# Mutating a minibinder against the ribonuclease P protein

The site on the ribonuclease P protein component of Microcystis aeruginosa mixes positively charged arginines and lysines with aromatic, aliphatic and small polar side chains. A binder must accommodate those charges and cover the nonpolar surface without burying polar groups that have no partner.

Target sequence: MGLPQIHRLKHRQDFQAVYGTGKRYHGSHLTLISLEDSCPDAPGPSRFGISISKKVSKKAVVRNRLKRQIRAVIRELLPEIAAGWRGIIIIRPGAIECNYEHFLRELKQLLVKANIIHGH

Starting design, a helical minibinder of 66 residues: DLEMAKKMSDFIEEYLKRGITDIDRIEEEFFRKYPVSEKERERYADFFYFMHEFIEEELKEEKKNQ

Computed backbone of the complex, before any changes:
Amino acid sequence: MGLPQIHRLKHRQDFQAVYGTGKRYHGSHLTLISLEDSCPDAPGPSRFGISISKKVSKKAVVRNRLKRQIRAVIRELLPEIAAGWRGIIIIRPGAIECNYEHFLRELKQLLVKANIIHGH
Amino acid sequence: DLEMAKKMSDFIEEYLKRGITDIDRIEEEFFRKYPVSEKERERYADFFYFMHEFIEEELKEEKKNQ
């Protein structure tokens, strides 16, 4: 099951803004780039995009499988995710060997560091 | 840097419209025109790879609608 459309980054301008100005949080196999939306009154749903590092795999089947895994992790975490953020998750080398539980733990830790998930 | 991210996107799109699809060539030519530190180049490399896929898909969708 994919990520709902209201939670997906779709526009070139969003990717440019997050890559260009966002804060980076590094884990073992994932990097989170986060950018807080600047609308203080009524923040919309947080939106995410998934990028795969050049060195992970050039095979479309592998890249799509990894993207599907990360989308599933985000979907599971959605009830804990705050509104008003744009995020890009970069899948890094070595991630091909990670299972779902590893991605879930690591991404949640990064989102807590970024204040997108309340840590305690 | 937002300005740099916009330059990269425009550069990639220009090359793809000319039929040049080799992302390694596009990246190398971009950084020849706009030199940056080796550390910054590593940060931008994933952006090139991602935006190449994204813009390639955008151009493909434009052709379907013609």
């Amino acid at each position: 099951m994919g990520l709902p459309q209201i939670h997906r980054l779709k526009h070139r301008q969003d990717f440019q803004a997050v890559y260009g100005t966002g804060k980076r949080y590094h884990g073992s196999h994932l990097t989170l780039i986060s950018l807080e939306d600047s609308c203080p009154d009524a923040p919309g749903p947080s939106r995410f995009g998934i990028s795969i590092s050049k060195k992970v795999s050039k095979k479309a089947v592998v890249r799509n499988r990894l993207k599907r895994q990360i989308r599933a992790v985000i979907r599971e975490l959605l009830p804990e995710i705050a509104a008003g953020w744009r995020g890009i998750i970069i899948i890094r080398p070595g991630a091909i060997e990670c299972n779902y539980e590893h991605f879930l733990r690591e991404l949640k830790q990064l989102l807590v560091k970024a204040n997108i998930i309340h840590g305690h | 840097d937002l300005e740099m991210a916009k330059k990269m996107s425009d550069f990639i799109e220009e090359y793809l419209k000319r039929g040049i699809t080799d992302i390694d060539r596009i990246e190398e030519e971009f950084f020849r025109k706009y030199p940056v530190s080796e550390k910054e180049r590593e940060r931008y490399a994933d952006f090139f790879y991602f935006m190449h896929e994204f813009i390639e898909e955008e151009l493909k969708e434009e052709k379907k609608n013609q």

All structures and binding changes here come from a computational model, and none is an experimental observation. Each variant is made from, and compared with, the working design, meaning the best one so far. Target residues are labelled as such, and all others belong to the binder.

## Asp1 to Tyr, Leu2 to Asp, Phe54 to Trp and Ile55 to Glu

Asp1 shares a backbone hydrogen bond with target Gly20, and Leu2 rests on target Gln16. Phe54 lies against target Lys10, His11, Arg12 and Phe15, and Ile55 against target Arg12. Predicted binding is greatly reduced, so the starting design stays. No reliable binding arrangement emerges, which leaves the cause unresolved.

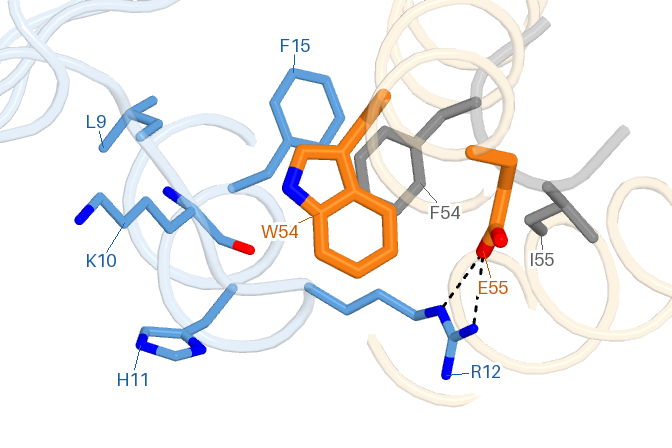
Phe54 to Trp and Ile55 to Glu near target Lys10, His11, Arg12 and Phe15, with old side chains gray, new ones orange and target residues blue. Throughout, dashed lines are the polar contacts of just the one model drawn; only those that persist from model to model count as bonds in the text.

## Glu13 to Tyr and Ile55 to Asp

Both residues meet target Arg12, Glu13 through a salt bridge and Ile55 through packing. The pair reduces predicted binding and is dropped. Tyr13 now packs against that arginine and Asp55 forms a salt bridge with it, but Glu58 loses its own. The new acid may merely displace an existing partner.

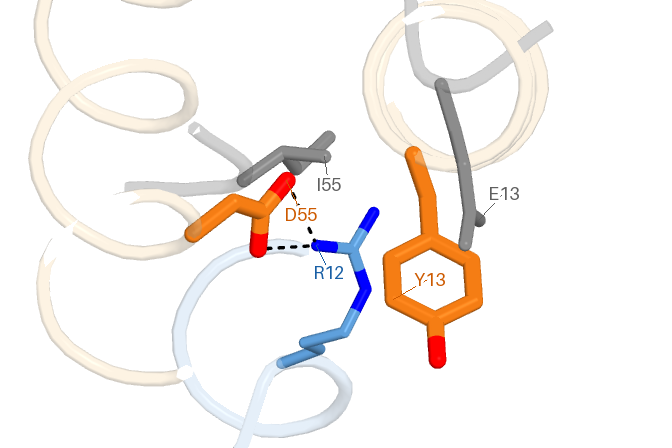
Ile55 to Asp and Glu13 to Tyr around target Arg12.

## Leu2 to His and Phe54 to Tyr

Leu2, in the first helix, touches target Gln16, while Phe54, in the third, spans target Lys10 through Arg12 and Phe15. Predicted binding is reduced, and neither mutation is kept. His2 moves to target Ala17 and Thr21, and Tyr54 retains only target Phe15. The added hydroxyl may fit poorly where the plain ring sits.

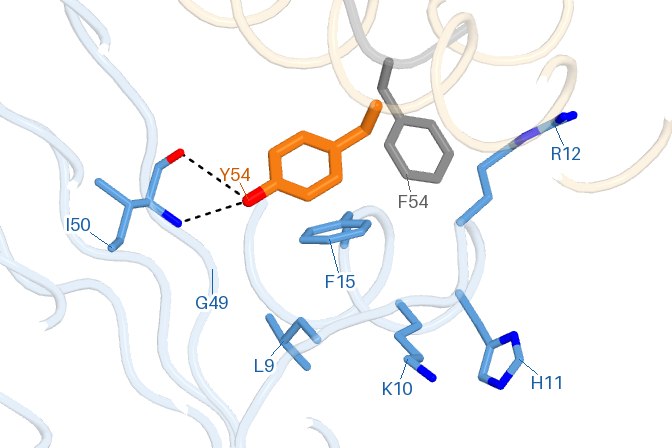
Phe54 to Tyr beside target Lys10, His11, Arg12 and Phe15.

## Asp1 to Leu and Arg43 to Gln

Asp1 bonds to the backbone of target Gly20, and Arg43 sits near the like charge of target Arg24. This variant is set aside, with reduced predicted binding. Leu1 only packs against the glycine, Gln43 finds no lasting partner, and Asp46 loses its hydrogen bond to target Ser53. Any relief from repulsion seems too small to offset the losses.

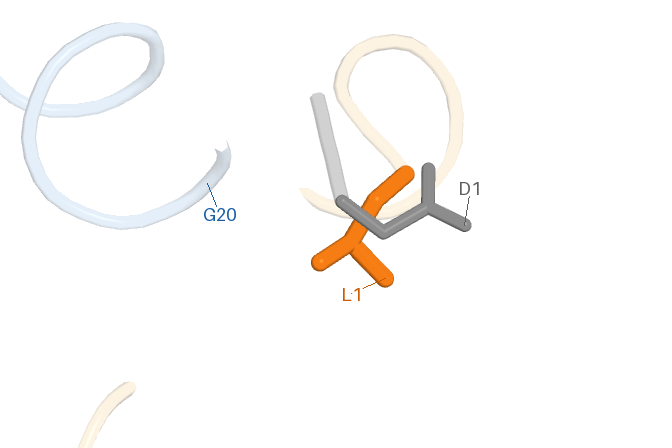
Asp1 to Leu next to target Gly20.

## Ser9 to Thr and Tyr49 to Phe

Ser9 hydrogen-bonds to target Gln16, and Tyr49 leans on target Lys54. Predicted binding is improved, making this the working design. Thr9 preserves the hydrogen bond, while Phe49 reaches target Arg63 as well as Lys54, although Met51 and Ile55 slip off target Arg12. A ring without a hydroxyl may settle better along these long side chains, but either mutation could contribute.

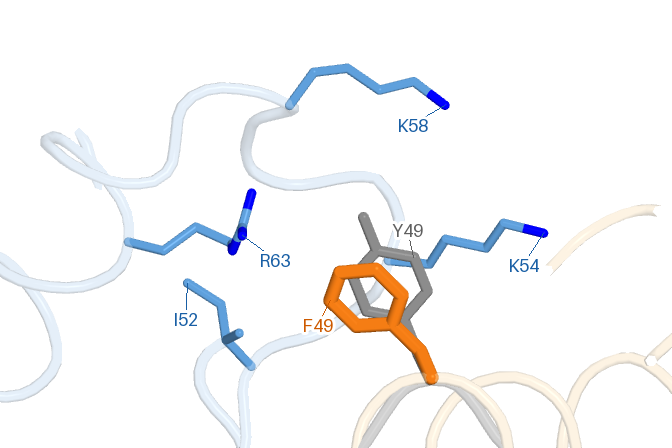
Tyr49 to Phe among target Ile52, Lys54, Lys58 and Arg63.

## Thr9 to His and Phe54 to Glu

Thr9 holds the hydrogen bond to target Gln16, and Phe54 covers target Lys10, Arg12 and Phe15. The result is a large reduction in predicted binding, and the variant is discarded. The model cannot place it with confidence. Despite the positive charges nearby, glutamate is probably a poor substitute for a ring against target Phe15.

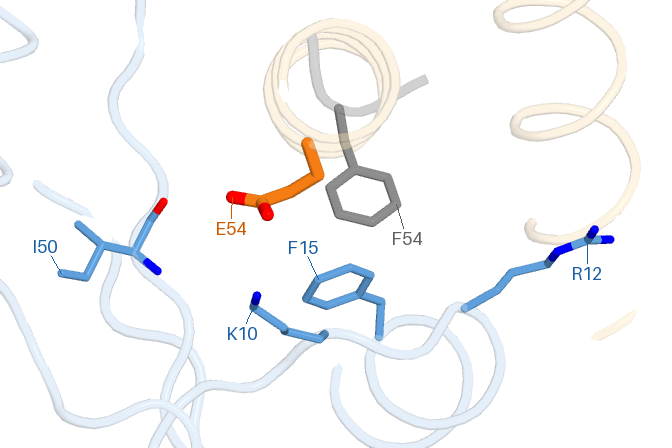
Phe54 to Glu near target Lys10, Arg12, Phe15 and Ile50.

## Asp1 to Glu and Glu53 to Ala

Asp1 has its backbone bond to target Gly20, and Glu53 forms salt bridges with target Arg63 and Lys67. With predicted binding reduced, the working design stands. Glu1 only rests on the glycine, Ala53 has no stable contact, and Phe49 leaves target Arg63. Removing an acid beside this basic patch plausibly contributes.

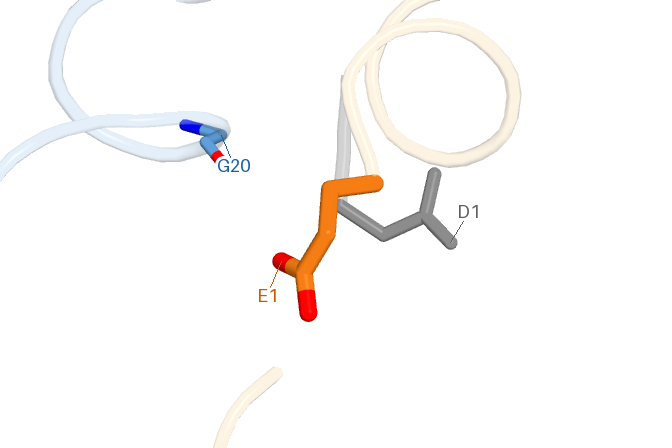
Asp1 to Glu beside target Gly20.

## Arg43 to Leu and Glu58 to Asp

Arg43 faces target Arg24, while Glu58 both packs against target Arg12 and pairs with its charge. Together the mutations reduce predicted binding, so they are not retained. Leu43 gains no consistent contact. Asp58 keeps the salt bridge but not the packing, probably because it is one methylene shorter.

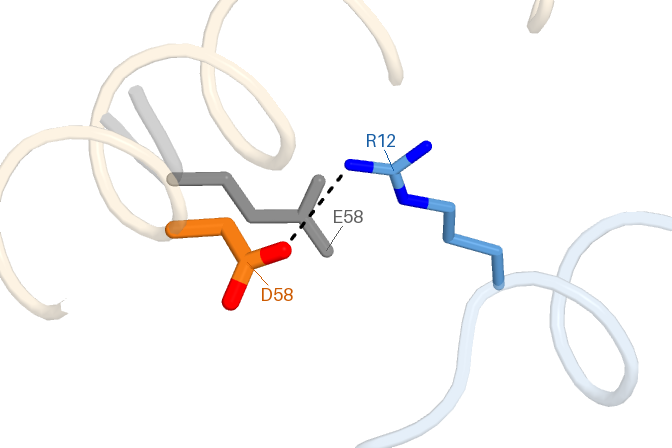
Glu58 to Asp opposite target Arg12.

## Ala5 to Pro and Phe50 to His

Ala5 touches target Gln16, and Phe50 sits against target Phe15 and Ser51. Predicted binding is improved, and both mutations carry forward. Pro5 keeps its contact, while His50 retains both neighbours and adds a hydrogen bond to the serine. Leu2 shifts to target Ala17 and Thr21, and Asp46 reaches target Ile90. A ring that can also hydrogen-bond appears to suit this partly polar spot, though the proline may share the credit.

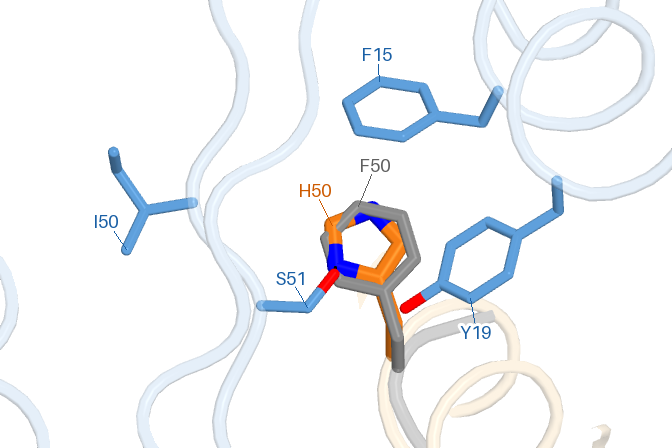
Phe50 to His among target Phe15, Tyr19, Ile50 and Ser51.

## Tyr44 to Leu, Phe47 to Tyr, Phe49 to Tyr and Glu58 to Arg

Tyr44 grazes target Tyr19, and Phe47 lies on target Gln16 and Tyr19. Phe49 contacts target Ile52, Lys54 and Arg63, and Glu58 pairs with target Arg12. Predicted binding is sharply reduced, and all four are dropped. No dependable model of the complex results. Repulsion between Arg58 and target Arg12 is one possible cause, and the two added hydroxyls are another.

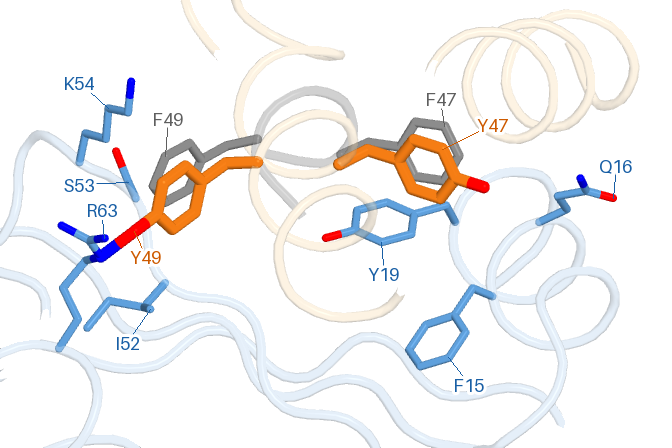
Phe49 to Tyr and Phe47 to Tyr, with target Gln16, Tyr19, Ile52, Lys54 and Arg63.

## Lys6 to Ile and Ile23 to Phe

Lys6 just brushes target Gln16, as Ile23 in the second helix does target Lys54. The improvement in predicted binding is large, and this becomes the working design. Ile6 remains peripheral, but Phe23 packs against the lysine. Phe47 gains target Phe15, Phe49 gains target Ser53, and Arg43 makes a backbone hydrogen bond to target Arg24. The larger ring likely covers the lysine's hydrocarbon stem, and shedding a positive charge at position 6 may also help.

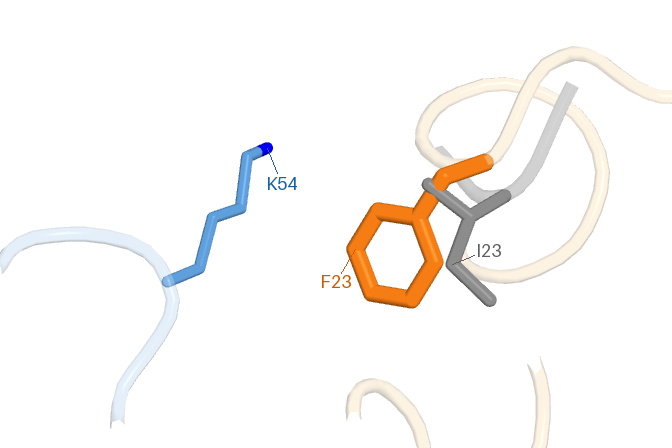
Ile23 to Phe alongside target Lys54.

## Glu13 to Asp, Phe47 to Ala, Phe49 to Lys and Glu58 to His

Both glutamates pair with target Arg12. Phe47 covers target Phe15, Gln16 and Tyr19, and Phe49 covers target Ile52 through Lys54 and Arg63. Predicted binding is much reduced, so the variant is rejected. The binder shifts position: Asp13 keeps its salt bridge, but His58 disengages, Ala47 touches only target Tyr19, and Lys49 only target Lys54. Losing two rings and adding positive charge probably both hurt.

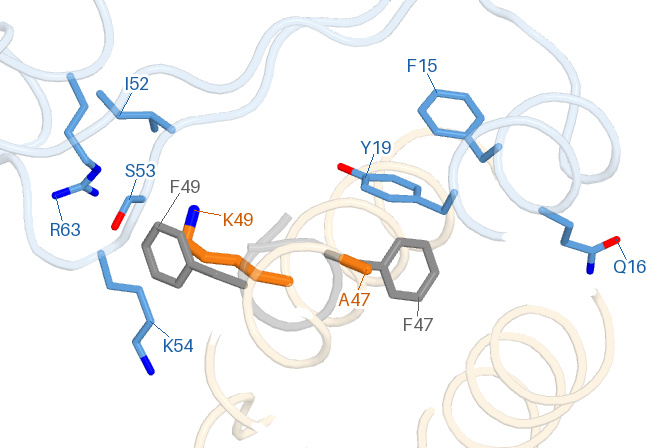
Phe49 to Lys and Phe47 to Ala, with target Phe15, Gln16, Tyr19, Lys54 and Arg63.

## Asp1 to Ser, Glu28 to Ala, Arg43 to Tyr and Glu56 to Lys

Asp1 and Arg43 make backbone hydrogen bonds to target Gly20 and Arg24 respectively, the latter with like charges close together. Glu28 and Glu56 have no regular target partner. The set improves predicted binding and is adopted. Both bonds survive, Tyr43 packs against the arginine, and Ala28 and Lys56 remain uninvolved. Trading repulsion for packing is the likeliest explanation, although that mutation is not tested alone.

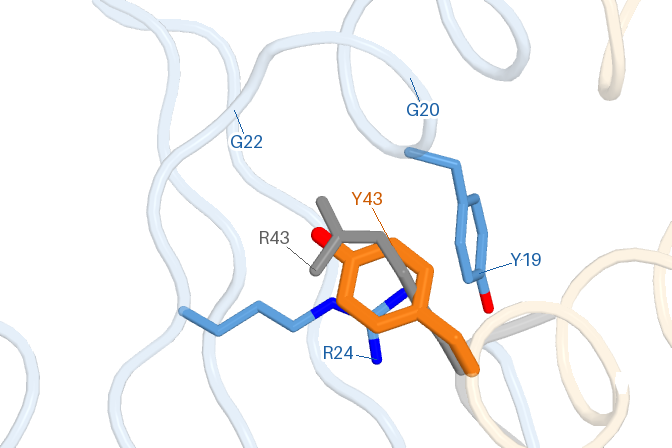
Arg43 to Tyr near target Tyr19, Gly20, Gly22 and Arg24.

## Pro5 to Lys and Phe47 to Tyr

Pro5 rests on target Gln16, and Phe47 on target Phe15, Gln16 and Tyr19. Predicted binding is strongly reduced, and the working design is retained. Lys5 makes only glancing contact, Tyr47 keeps just target Tyr19, and Ser1 and Tyr43 lose their backbone bonds. The hydroxyl may push the ring out of place, or the lysine may unsettle the first helix.

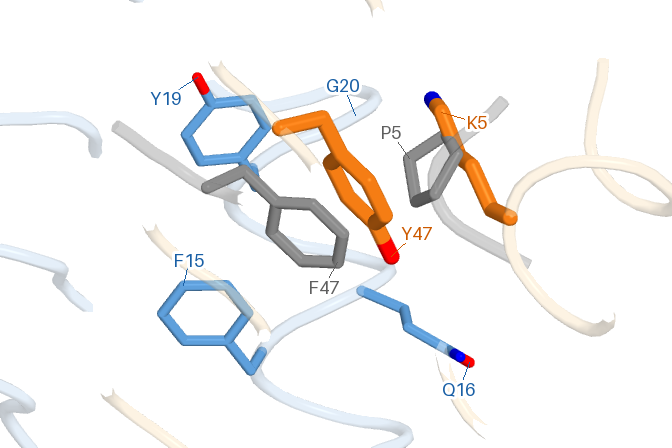
Phe47 to Tyr and Pro5 to Lys beside target Phe15, Gln16, Tyr19 and Gly20.

## Asp46 to Glu and Glu58 to Gln

Asp46 hydrogen-bonds to target Ser53 and packs against it and target Ile90. Glu58 forms a salt bridge with target Arg12. These conservative mutations greatly reduce predicted binding and go no further. Glu46 merely skims target Tyr19, Gln58 skims target Lys10 and Arg12, and Asp24 loses its salt bridge to target Lys54. Length seems to matter at position 46, and charge at 58.

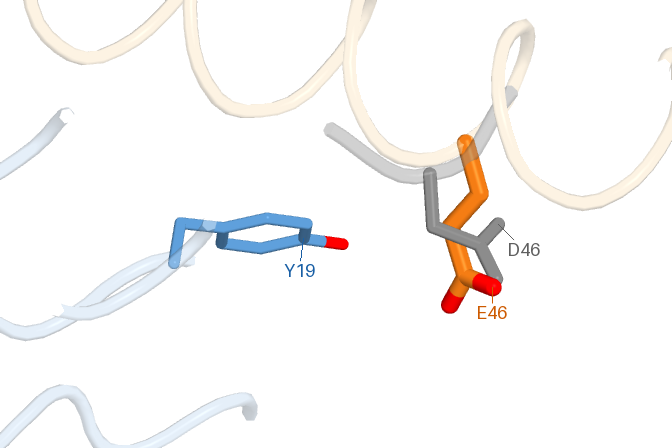
Asp46 to Glu near target Tyr19, with the old binder superimposed on the new pose.

## Glu13 to Trp and Tyr43 to Arg

Glu13 pairs with target Arg12, and Tyr43 packs against target Arg24 and makes a backbone bond to it. A large reduction in predicted binding rules the pair out. Trp13 offers packing in place of the salt bridge, Arg43 has no lasting contact, and Phe23 leaves target Lys54. Both mutations make the binder more positive, which probably counts against it near these arginines.

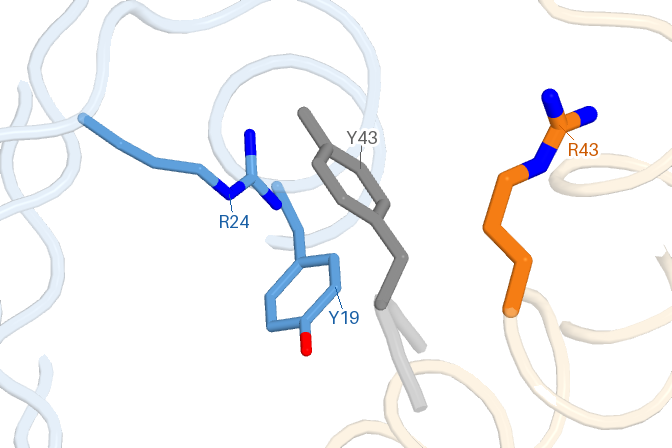
Tyr43 to Arg beside target Tyr19 and Arg24.

## Tyr43 to Phe and Phe49 to Asn

Tyr43 engages target Arg24, while Phe49 lies across target Ile52, Ser53, Lys54 and Arg63. Predicted binding is heavily reduced, and neither mutation stays. Phe43 packs against target Tyr19, Arg24 and Ile33 but lacks the backbone bond. Asn49 bonds to the backbone of target Ile52 and still touches target Lys54, yet Asp46 and His50 lose their hydrogen bonds. A small amide apparently cannot replace the ring's broad coverage.

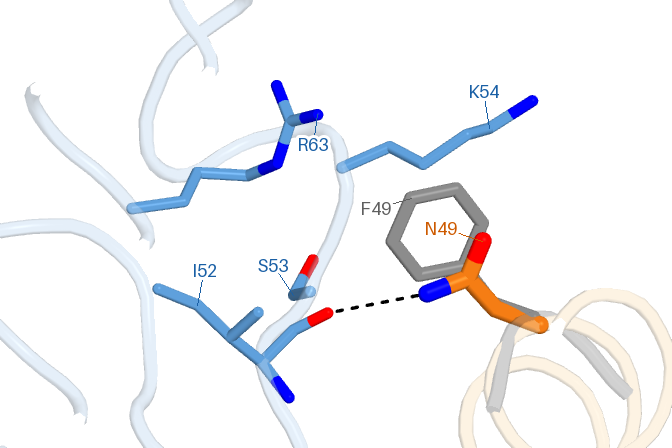
Phe49 to Asn among target Ile52, Ser53, Lys54 and Arg63.

## Tyr43 to Phe and Glu53 to Asn

Tyr43 sits against target Arg24, and Glu53 by now has no persistent target contact. Predicted binding is greatly reduced, so the working design stays. Phe43 only brushes target Tyr19, Gly20 and Arg24, Asn53 grazes target Ile52, and Phe23 and Asp24 both release target Lys54. The two Phe43 variants suggest that the tyrosine hydroxyl matters, but each carries another mutation, and the contacts show no direct role for it.

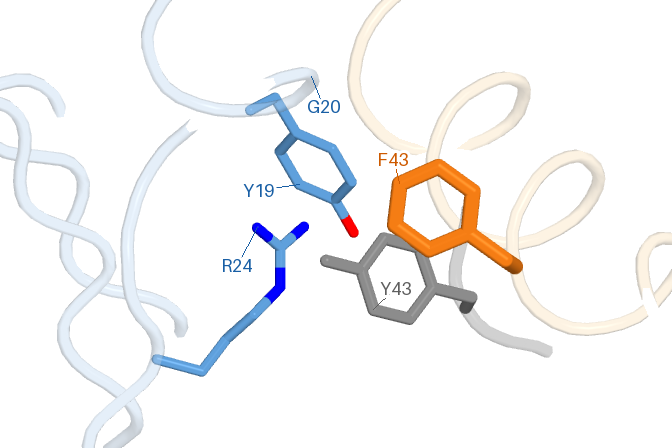
Tyr43 to Phe near target Tyr19, Gly20 and Arg24.

## The final design

The best design overall is the one formed by adding Ser1, Ala28, Tyr43 and Lys56. It also carries Pro5, Ile6, Thr9, Phe23, Phe49 and His50. Its predicted binding is greatly improved over the start, and its interface is modelled with confidence.

Final sequence: SLEMPIKMTDFIEEYLKRGITDFDRIEAEFFRKYPVSEKEREYYADFFFHMHEFIKEELKEEKKNQ

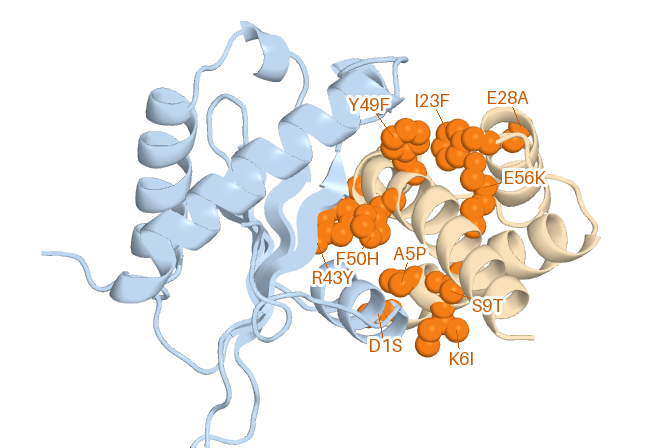
The final complex, with the target pale blue, the binder pale orange and side chains that differ from the start as orange spheres.

## What this target wants from a binder

The predictions favor an aromatic face on the third helix, with Phe47 and Phe54 around target Phe15 and Phe49 across target Ile52 through Lys54 and Arg63. They also favor Tyr43 against target Arg24 and, from the second helix, Phe23 against target Lys54.

The preferred polar groups have specific partners: Thr9 with target Gln16, the short Asp46 with target Ser53, and His50 with target Ser51. Glu13 and Glu58 pair with target Arg12, and Asp24 with target Lys54. Residue 1 should keep its backbone bond to target Gly20.

Because every variant combines mutations, these preferences are inferences. The predictions argue against adding hydroxyls to the rings at 47, 49 and 54 or swapping those rings for small or charged side chains. They also disfavor lengthening Asp46, removing the acids at 13, 53 and 58, and placing positive charge opposite the target's arginines and lysines.